Target, an AlpA family phage regulatory protein from Bradyrhizobium (possibly a single domain): MLEMDDTRKGPRRMLRIEQVLELVPVGRTTLMRMIERKEFPSGHFISPNKRVWYEDEIELWQGSLPAESRRKKSAQRRAKAGQLR

Starting antibody Fv: VH: DVQLQESGPSLVKPSQTLSLTCSVTGDSDTTGSSSWIRKFPGNRLEYMGYVFNRAYLHYNPSLKSRISITRDTSKNQYYLDLNSVTTEDTATYYCANGGLKYWGQGTLVTVSA VL: DIVLTQSPATLSVTPGNSVSLSCRASQSIGDLLHWYQQKSHESPRLLIKAASTLESGIPSRFSGSGSGTDFTLSINSVETEDFGMYFCQQSRGHLDTFGGGTKLEIK

Folding the sequences together gives this model.
Amino acid sequence: MLEMDDTRKGPRRMLRIEQVLELVPVGRTTLMRMIERKEFPSGHFISPNKRVWYEDEIELWQGSLPAESRRKKSAQRRAKAGQLR
Amino acid sequence: DVQLQESGPSLVKPSQTLSLTCSVTGDSDTTGSSSWIRKFPGNRLEYMGYVFNRAYLHYNPSLKSRISITRDTSKNQYYLDLNSVTTEDTATYYCANGGLKYWGQGTLVTVSA
Amino acid sequence: DIVLTQSPATLSVTPGNSVSLSCRASQSIGDLLHWYQQKSHESPRLLIKAASTLESGIPSRFSGSGSGTDFTLSINSVETEDFGMYFCQQSRGHLDTFGGGTKLEIK
Repeated sequence: MLEMDDTRKGPRRMLRIEQVLELVPVGRTTLMRMIERKEFPSGHFISPNKRVWYEDEIELWQGSLPAESRRKKSAQRRAKAGQLR
Repeated sequence: DVQLQESGPSLVKPSQTLSLTCSVTGDSDTTGSSSWIRKFPGNRLEYMGYVFNRAYLHYNPSLKSRISITRDTSKNQYYLDLNSVTTEDTATYYCANGGLKYWGQGTLVTVSA
Repeated sequence: DIVLTQSPATLSVTPGNSVSLSCRASQSIGDLLHWYQQKSHESPRLLIKAASTLESGIPSRFSGSGSGTDFTLSINSVETEDFGMYFCQQSRGHLDTFGGGTKLEIK
């Protein structure tokens, strides 16, 4: 269904979960939780038991990541507030 | 806790663009992601797509030519634009965060000449 | 797309009795099946995540079971506040899909 946007790119490289985990250094359980929360591409099934991701999906997702962690920002704000006391 | 509120017009004419805003409030840092879901008359639910952070998008293939989901991080708002609507786009539209855990109250949009 | 078929479409029950609602997937989705309640004029409310995990704040009379293609939502001793629509939703595929719903109504 995306062929119109990709007609000039040729075939797209597909990655298995093991390859994705090498590019995105989290545990498998964490990756699945990210998918659940709509924080990572859900991928595509090429057969009932084989989920893959297009490499350009991962690249686009990487480009959307924040430069600083939300938890780190929250922790920094709390630590700074504690210092003023 | 996250609170979501949809806003926008309740009536749109055919061939126009349906534009909705999802305003997110509360102490939620757990998602940079918002989904849009719609419920047709007759209780059929359809997932429309989501945006993650600044630019990652996933759209329902049946809507891909007509849909745009965007985010304004400074206002903590998400936007749905659906182009070239027909009466078949009449539905209650919801936004959701934390995946599909937190839902807005929904807004009915009627497409009628 | 993964099609979810819910049955029955309507289930009439007397408060105090127990019921089971069925959701069948067109292909295996592991345990990535979630249950929602939607009462009149309200937004959907997540009840059960990942087939069997009860969400915080949901009464323990709700439970979920199943894996693969066949899933069940059970309500033990239905209360009057439980009447409404129930939807299943899958998150395995590239596109989330919902079942057609089961209306739980007073007998």

The site spanned target residues E36–N49 and a largely helical stretch from E57 to E68. Target K38 lay against VH S33, Y47 and Y50 and formed a salt bridge with VL D96, while VH F52 and Y56 covered a mostly nonpolar patch comprising target P41, L60, W61 and L65. VL K49 paired with target E36, and VL R92 rested on target F45.

Numbering is sequential along each chain, and residues without a VH or VL label belong to the target. All structures and binding effects described here were predicted by models, and none was measured. Each variant was built on, and compared with, the best design so far, termed the baseline.

Variant 1, VL L32F, R92Y and G93N, was predicted to be tolerated, without displacing the baseline. The tyrosine preserved the arginine's contacts with F45 and the P48 backbone, and replaced a like-charge approach to R51 with a backbone hydrogen bond. The other new side chains only grazed the target. Loss of the salt bridge between VL K49 and E36 may have offset any gain.

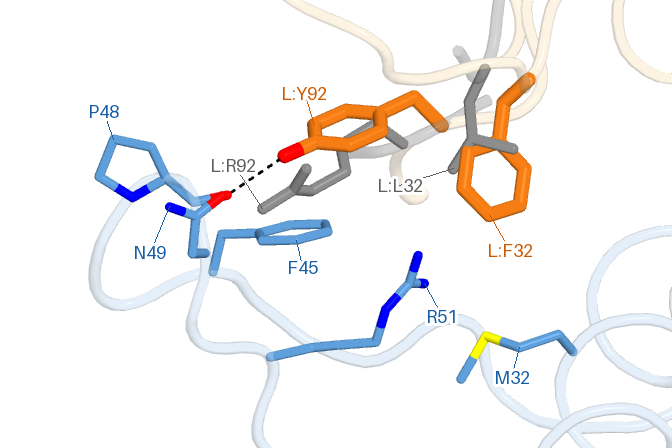
VL R92Y and L32F near target M32, F45, P48 and R51, with old side chains gray, new ones orange and target residues blue. In every panel, a dashed line is a polar contact in that particular model; some don't hold up in repeat predictions, and the text doesn't count them.

Variant 2, VH T31R, G32E and F52K, was predicted to bind far more weakly. No reliable binding mode emerged. VH F52 had lain against E39, W61 and L65, where a charged lysine would plausibly be a poor substitute for an aromatic ring, although the two mutations near R70 could also have contributed.

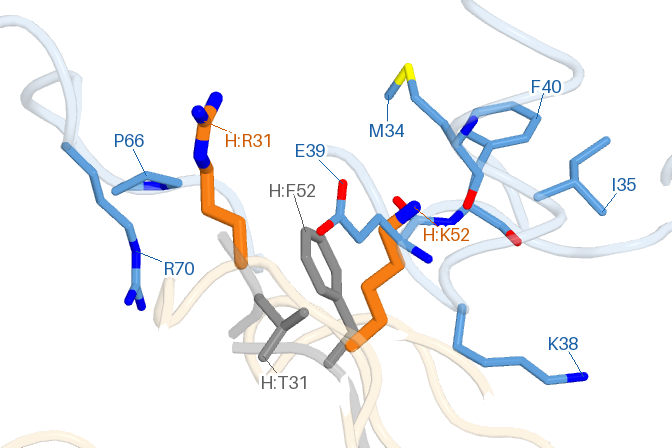
VH F52K and T31R, overlaid on the baseline pose, near target K38, E39, P66 and R70.

In variant 3, VH T31H, Y50W and G99E, predicted affinity was essentially unchanged, and the baseline stood. Tryptophan lay against K38 as tyrosine had, suggesting that either ring could support the lysine's aliphatic stem. The glutamate formed a salt bridge with R37, whereas the histidine remained peripheral. The added contacts did not explain the lack of improvement.

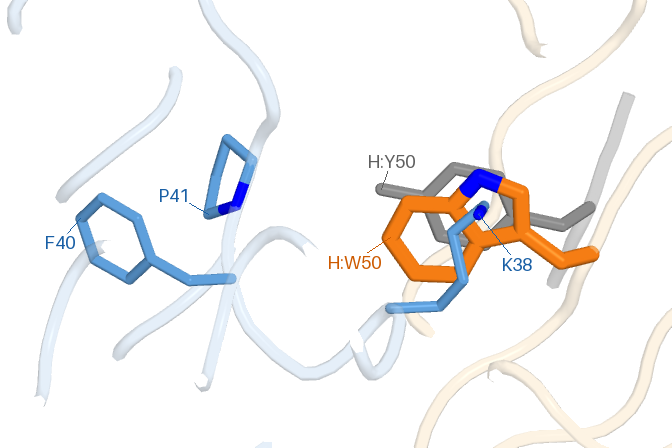
VH Y50W with target K38, F40 and P41.

Variant 4, VH A55I and G99D with VL D96Q, was disfavored by the calculation. The complex could not be modelled with confidence. Glutamine removed the charge that had paired with K38, a plausible cost, while the VH mutations enlarged small residues beside S64 and beside E36 and R37.

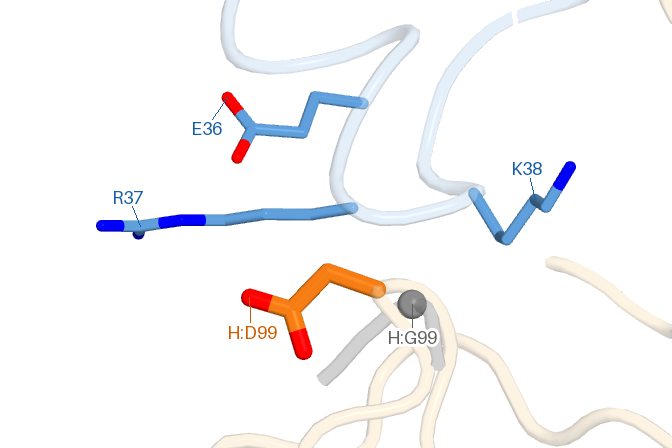
VH G99D, overlaid on the baseline pose, near target E36, R37 and K38.

Variant 5, VH R54E with VL G30N and R92Y, was predicted to bind much more tightly and became the baseline. In a shifted pose, VL N30 hydrogen-bonded to the P48 backbone, taking over a role of the old arginine, while VL Y92 covered F45 without placing a positive charge near R51. VH E54 made no persistent contact, but VH A55 settled against S64. Because VL R92Y had also appeared in the neutral variant 1, the gain probably required its new partners.

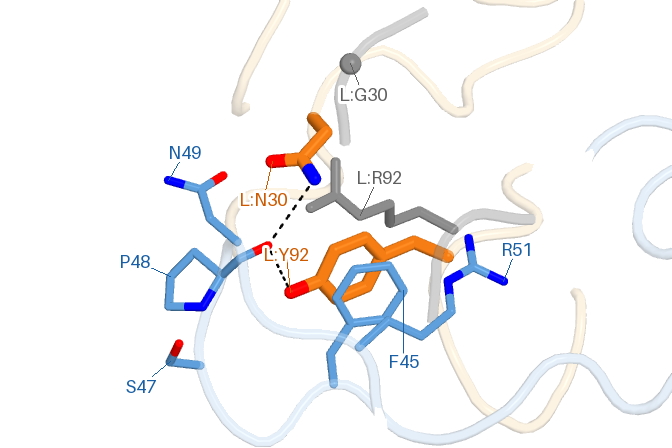
VL R92Y and G30N with target F45, P48, N49 and R51.

With VL D31N, L32F and H94Q in variant 6, predicted affinity fell. VL L32 had rested on F45, but the larger phenylalanine only brushed it. The glutamine moved against H44, and VL position 31 stayed out of contact. The pose shifted, separating VH A55 from S64 and bringing VH L57 against M1.

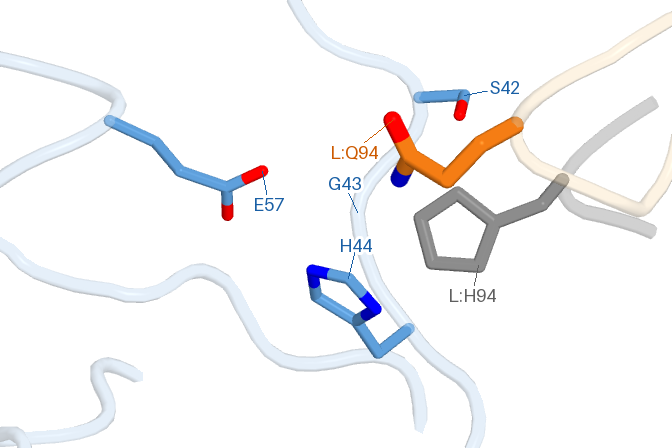
VL H94Q with target S42, G43, H44 and E57.

The modelled interface also deteriorated in variant 7, VH A55G with VL L32F and H94Q. The glutamine gained hydrogen bonds to S42 and H44, but the phenylalanine left F45 for M32 and the glycine loosened contact with S64. The shifted pose lost the VL N30 bond to P48 and the VL K49 salt bridge. VL L32F may have been unhelpful once leucine was engaging F45, which it had not done before variant 5.

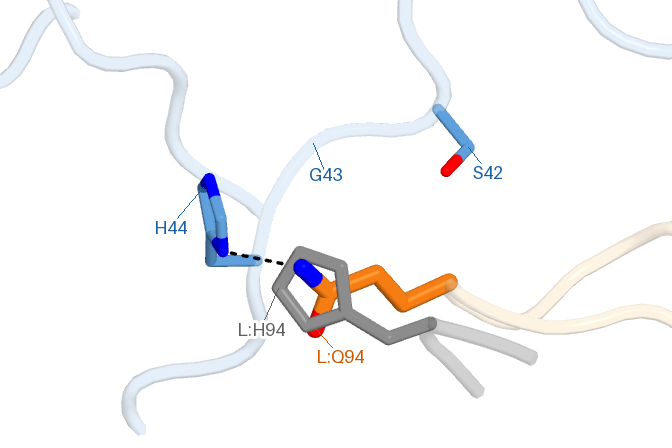
VL H94Q beside target S42, G43 and H44.

Variant 8, VH T31S, N53G and A55G, was predicted to be advantageous and was carried forward. The serine hydrogen-bonded to R70, which threonine had not engaged. The glycines gave up their predecessors' contacts with S64, but the pose shifted and the backbones of VH E54 and Y56 formed hydrogen bonds to that residue instead. Smaller, more flexible residues may have let CDR-H2 fit the target more closely, although VH A55G had not sufficed in variant 7.

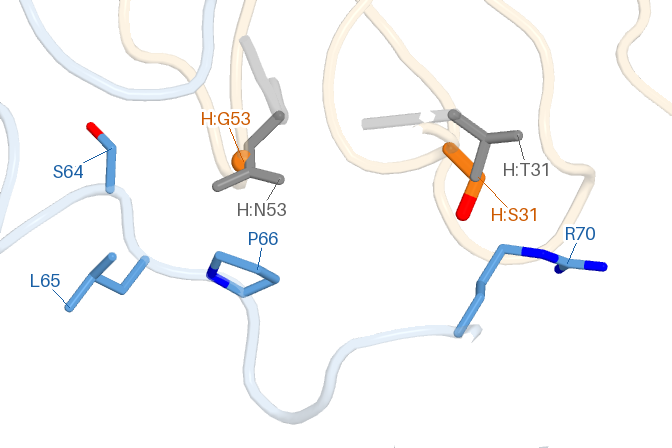
VH T31S and N53G with target S64, L65, P66 and R70.

Variant 9, VH S33F and G98D with VL L32V, was predicted to be highly damaging. It yielded no dependable complex. VH S33 had hydrogen-bonded to the K38 backbone, and phenylalanine both lacked the hydroxyl and needed much more room. An aspartate near E36 might have added repulsion.

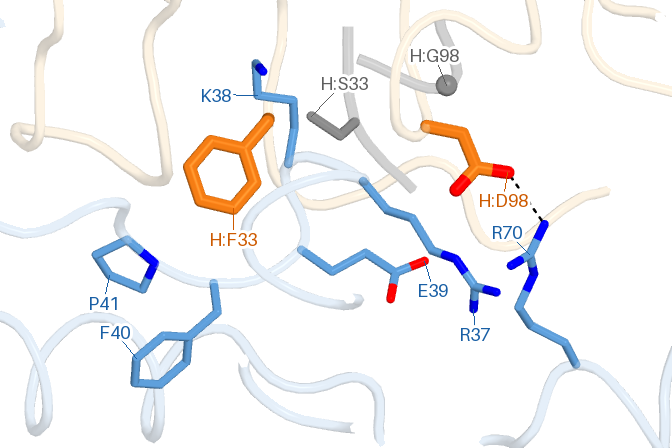
VH S33F and G98D near target R37, K38, E39 and F40.

Predicted affinity fell sharply in variant 10, VH G55H and G99Y with VL H94T. The histidine hydrogen-bonded to S64, and the tyrosine lay against R37 but lost the glycine's main-chain bond to it. The threonine contacted F45 in place of H44, and the shifted pose lacked the salt bridge to E36. These losses may have outweighed the new contacts.

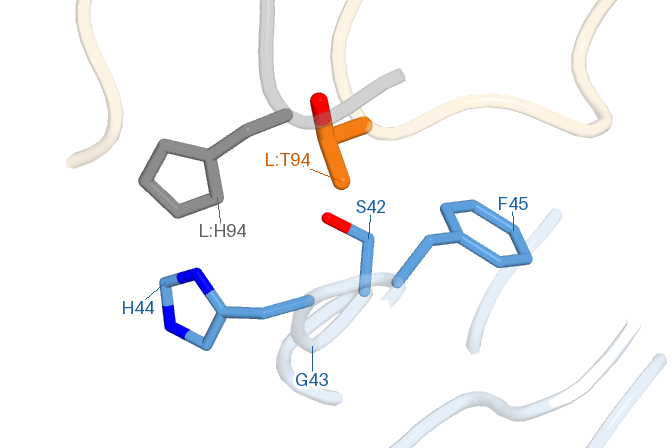
VL H94T with target S42, G43, H44 and F45.

Variant 11, VH D29P, S35D and G53Y, was strongly disfavored by the calculation. Its placement on the target was uncertain. Proline removed a salt bridge between VH D29 and R71, aspartate introduced a charge at the edge of the K38 site, and tyrosine may have crowded the loop beside S64 and P66.

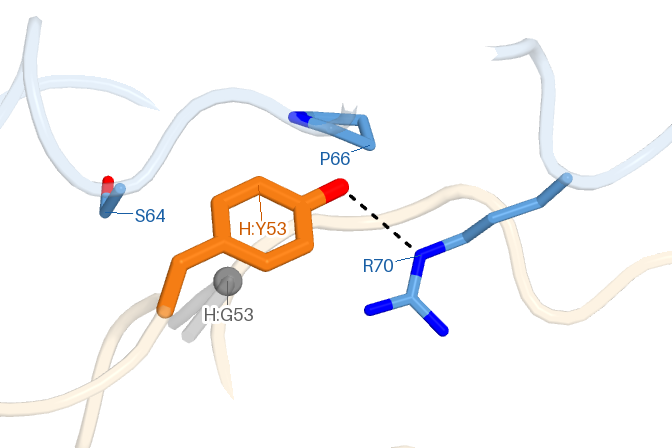
VH G53Y near target S64, P66 and R70.

Variant 12, VH Y50V, G53L and Y56D, was predicted to bind much more weakly. Again, no credible pose was obtained. The mutations removed the ring against K38 and the ring covering P41, L60 and W61. Aspartate would be expected to suit that nonpolar patch poorly, particularly with E57 nearby.

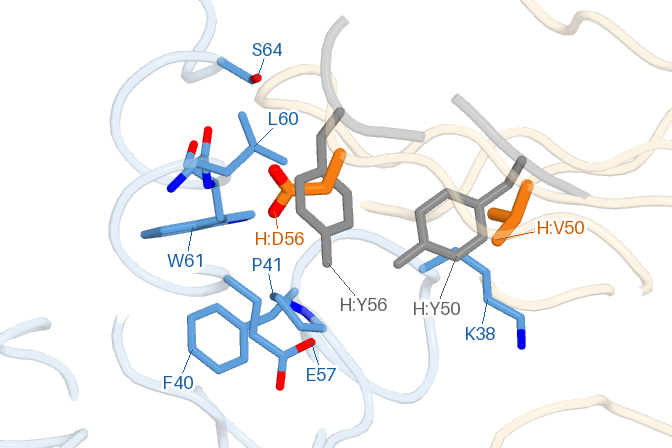
VH Y56D and Y50V, overlaid on the baseline pose, near target K38, P41, E57, L60 and W61.

With VH S31A and VL S91D and H94Q in variant 13, the modelled interface improved, establishing a new baseline. The glutamine retained the histidine's contact with H44 and added hydrogen bonds to H44 and the G43 backbone. The aspartate lay at the margin of K38, offering a complementary charge but no salt bridge. Alanine gave up the bond to R70, which thus appeared dispensable. VL H94Q had accompanied VL L32F in the weaker variants 6 and 7, so any benefit from it seemed to depend on context.

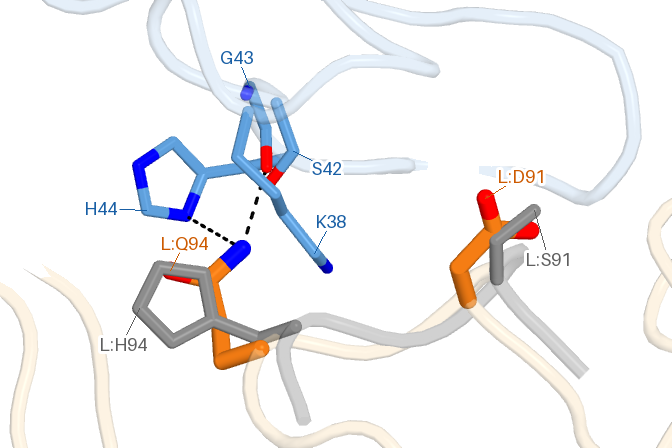
VL H94Q and S91D with target K38, S42, G43 and H44.

Variant 14, VH D29T and Y50N with VL Y92I, was predicted to be severely damaging. The binding mode was left unresolved. VH D29 no longer had a persistent contact in this baseline, so loss of the aromatic rings against K38 and F45 was the likelier cause.

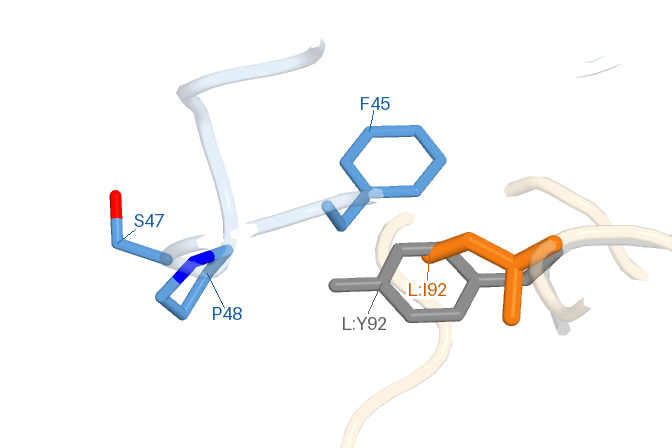
VL Y92I, overlaid on the baseline pose, near target F45, S47 and P48.

In variant 15, VH S35W and F52S with VL S28G, predicted affinity dropped steeply. No well-defined complex was found. Serine could hardly replace the ring against W61 and L65, and tryptophan may have been too large beside K38. VL S28 had been away from the interface.

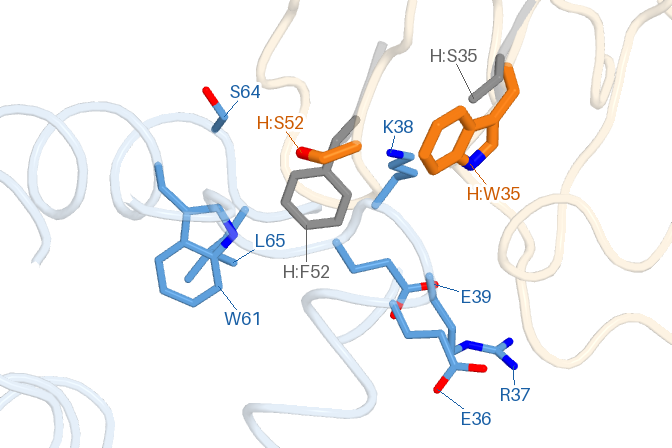
VH F52S and S35W, overlaid on the baseline pose, near target K38, E39, W61 and L65.

Variant 16, VH G53L, L57A and K101L, was predicted to bind more weakly. VH L53 reached L65 and P66, but neighboring VH E54 lost its main-chain hydrogen bond and packing with S64. The other two positions had no persistent target contact before or after, suggesting that bulk at VH position 53 had displaced the loop.

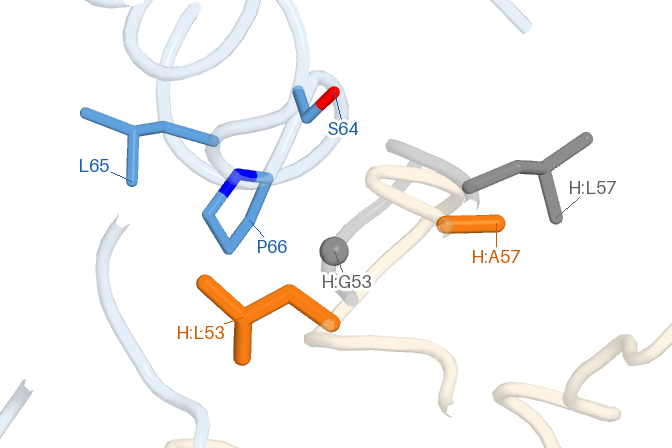
VH G53L and L57A with target S64, L65 and P66.

Variant 13 was the best design overall, with a confidently modelled interface, and was predicted to bind far more tightly than the starting Fv. It carried VH T31A, N53G, R54E and A55G and VL G30N, S91D, R92Y and H94Q.

Final sequence: VH: DVQLQESGPSLVKPSQTLSLTCSVTGDSDTAGSSSWIRKFPGNRLEYMGYVFGEGYLHYNPSLKSRISITRDTSKNQYYLDLNSVTTEDTATYYCANGGLKYWGQGTLVTVSA VL: DIVLTQSPATLSVTPGNSVSLSCRASQSINDLLHWYQQKSHESPRLLIKAASTLESGIPSRFSGSGSGTDFTLSINSVETEDFGMYFCQQDYGQLDTFGGGTKLEIK

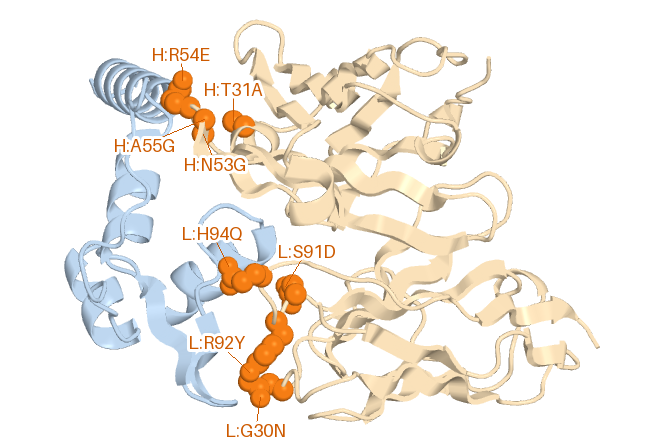
The final complex, with the target pale blue, the binder pale orange and side chains differing from the start shown as orange spheres.

Because mutations were made in groups, preferences at single positions remained inferences. The predictions favored enclosing target K38 with a small hydrogen-bonding residue at VH 33, aromatic rings at VH 47 and 50, and an acidic side chain at VL 96. They also favored aromatic VH F52 and Y56 over the patch around W61, with glycines at VH 53 and 55 leaving the CDR-H2 backbone free to bond to S64. On the VL side, the preferred arrangement placed L32 and Y92 against target F45, the amides N30 and Q94 against target P48 and G43–H44, respectively, and K49 opposite target E36.

The calculations disfavored variants that replaced the interface aromatics of VH with small or charged residues, or that put bulky side chains at VH 33, 35, 53 or 55. Additional contacts were generally not favored when they came at the expense of existing backbone hydrogen bonds or the salt bridge to target E36.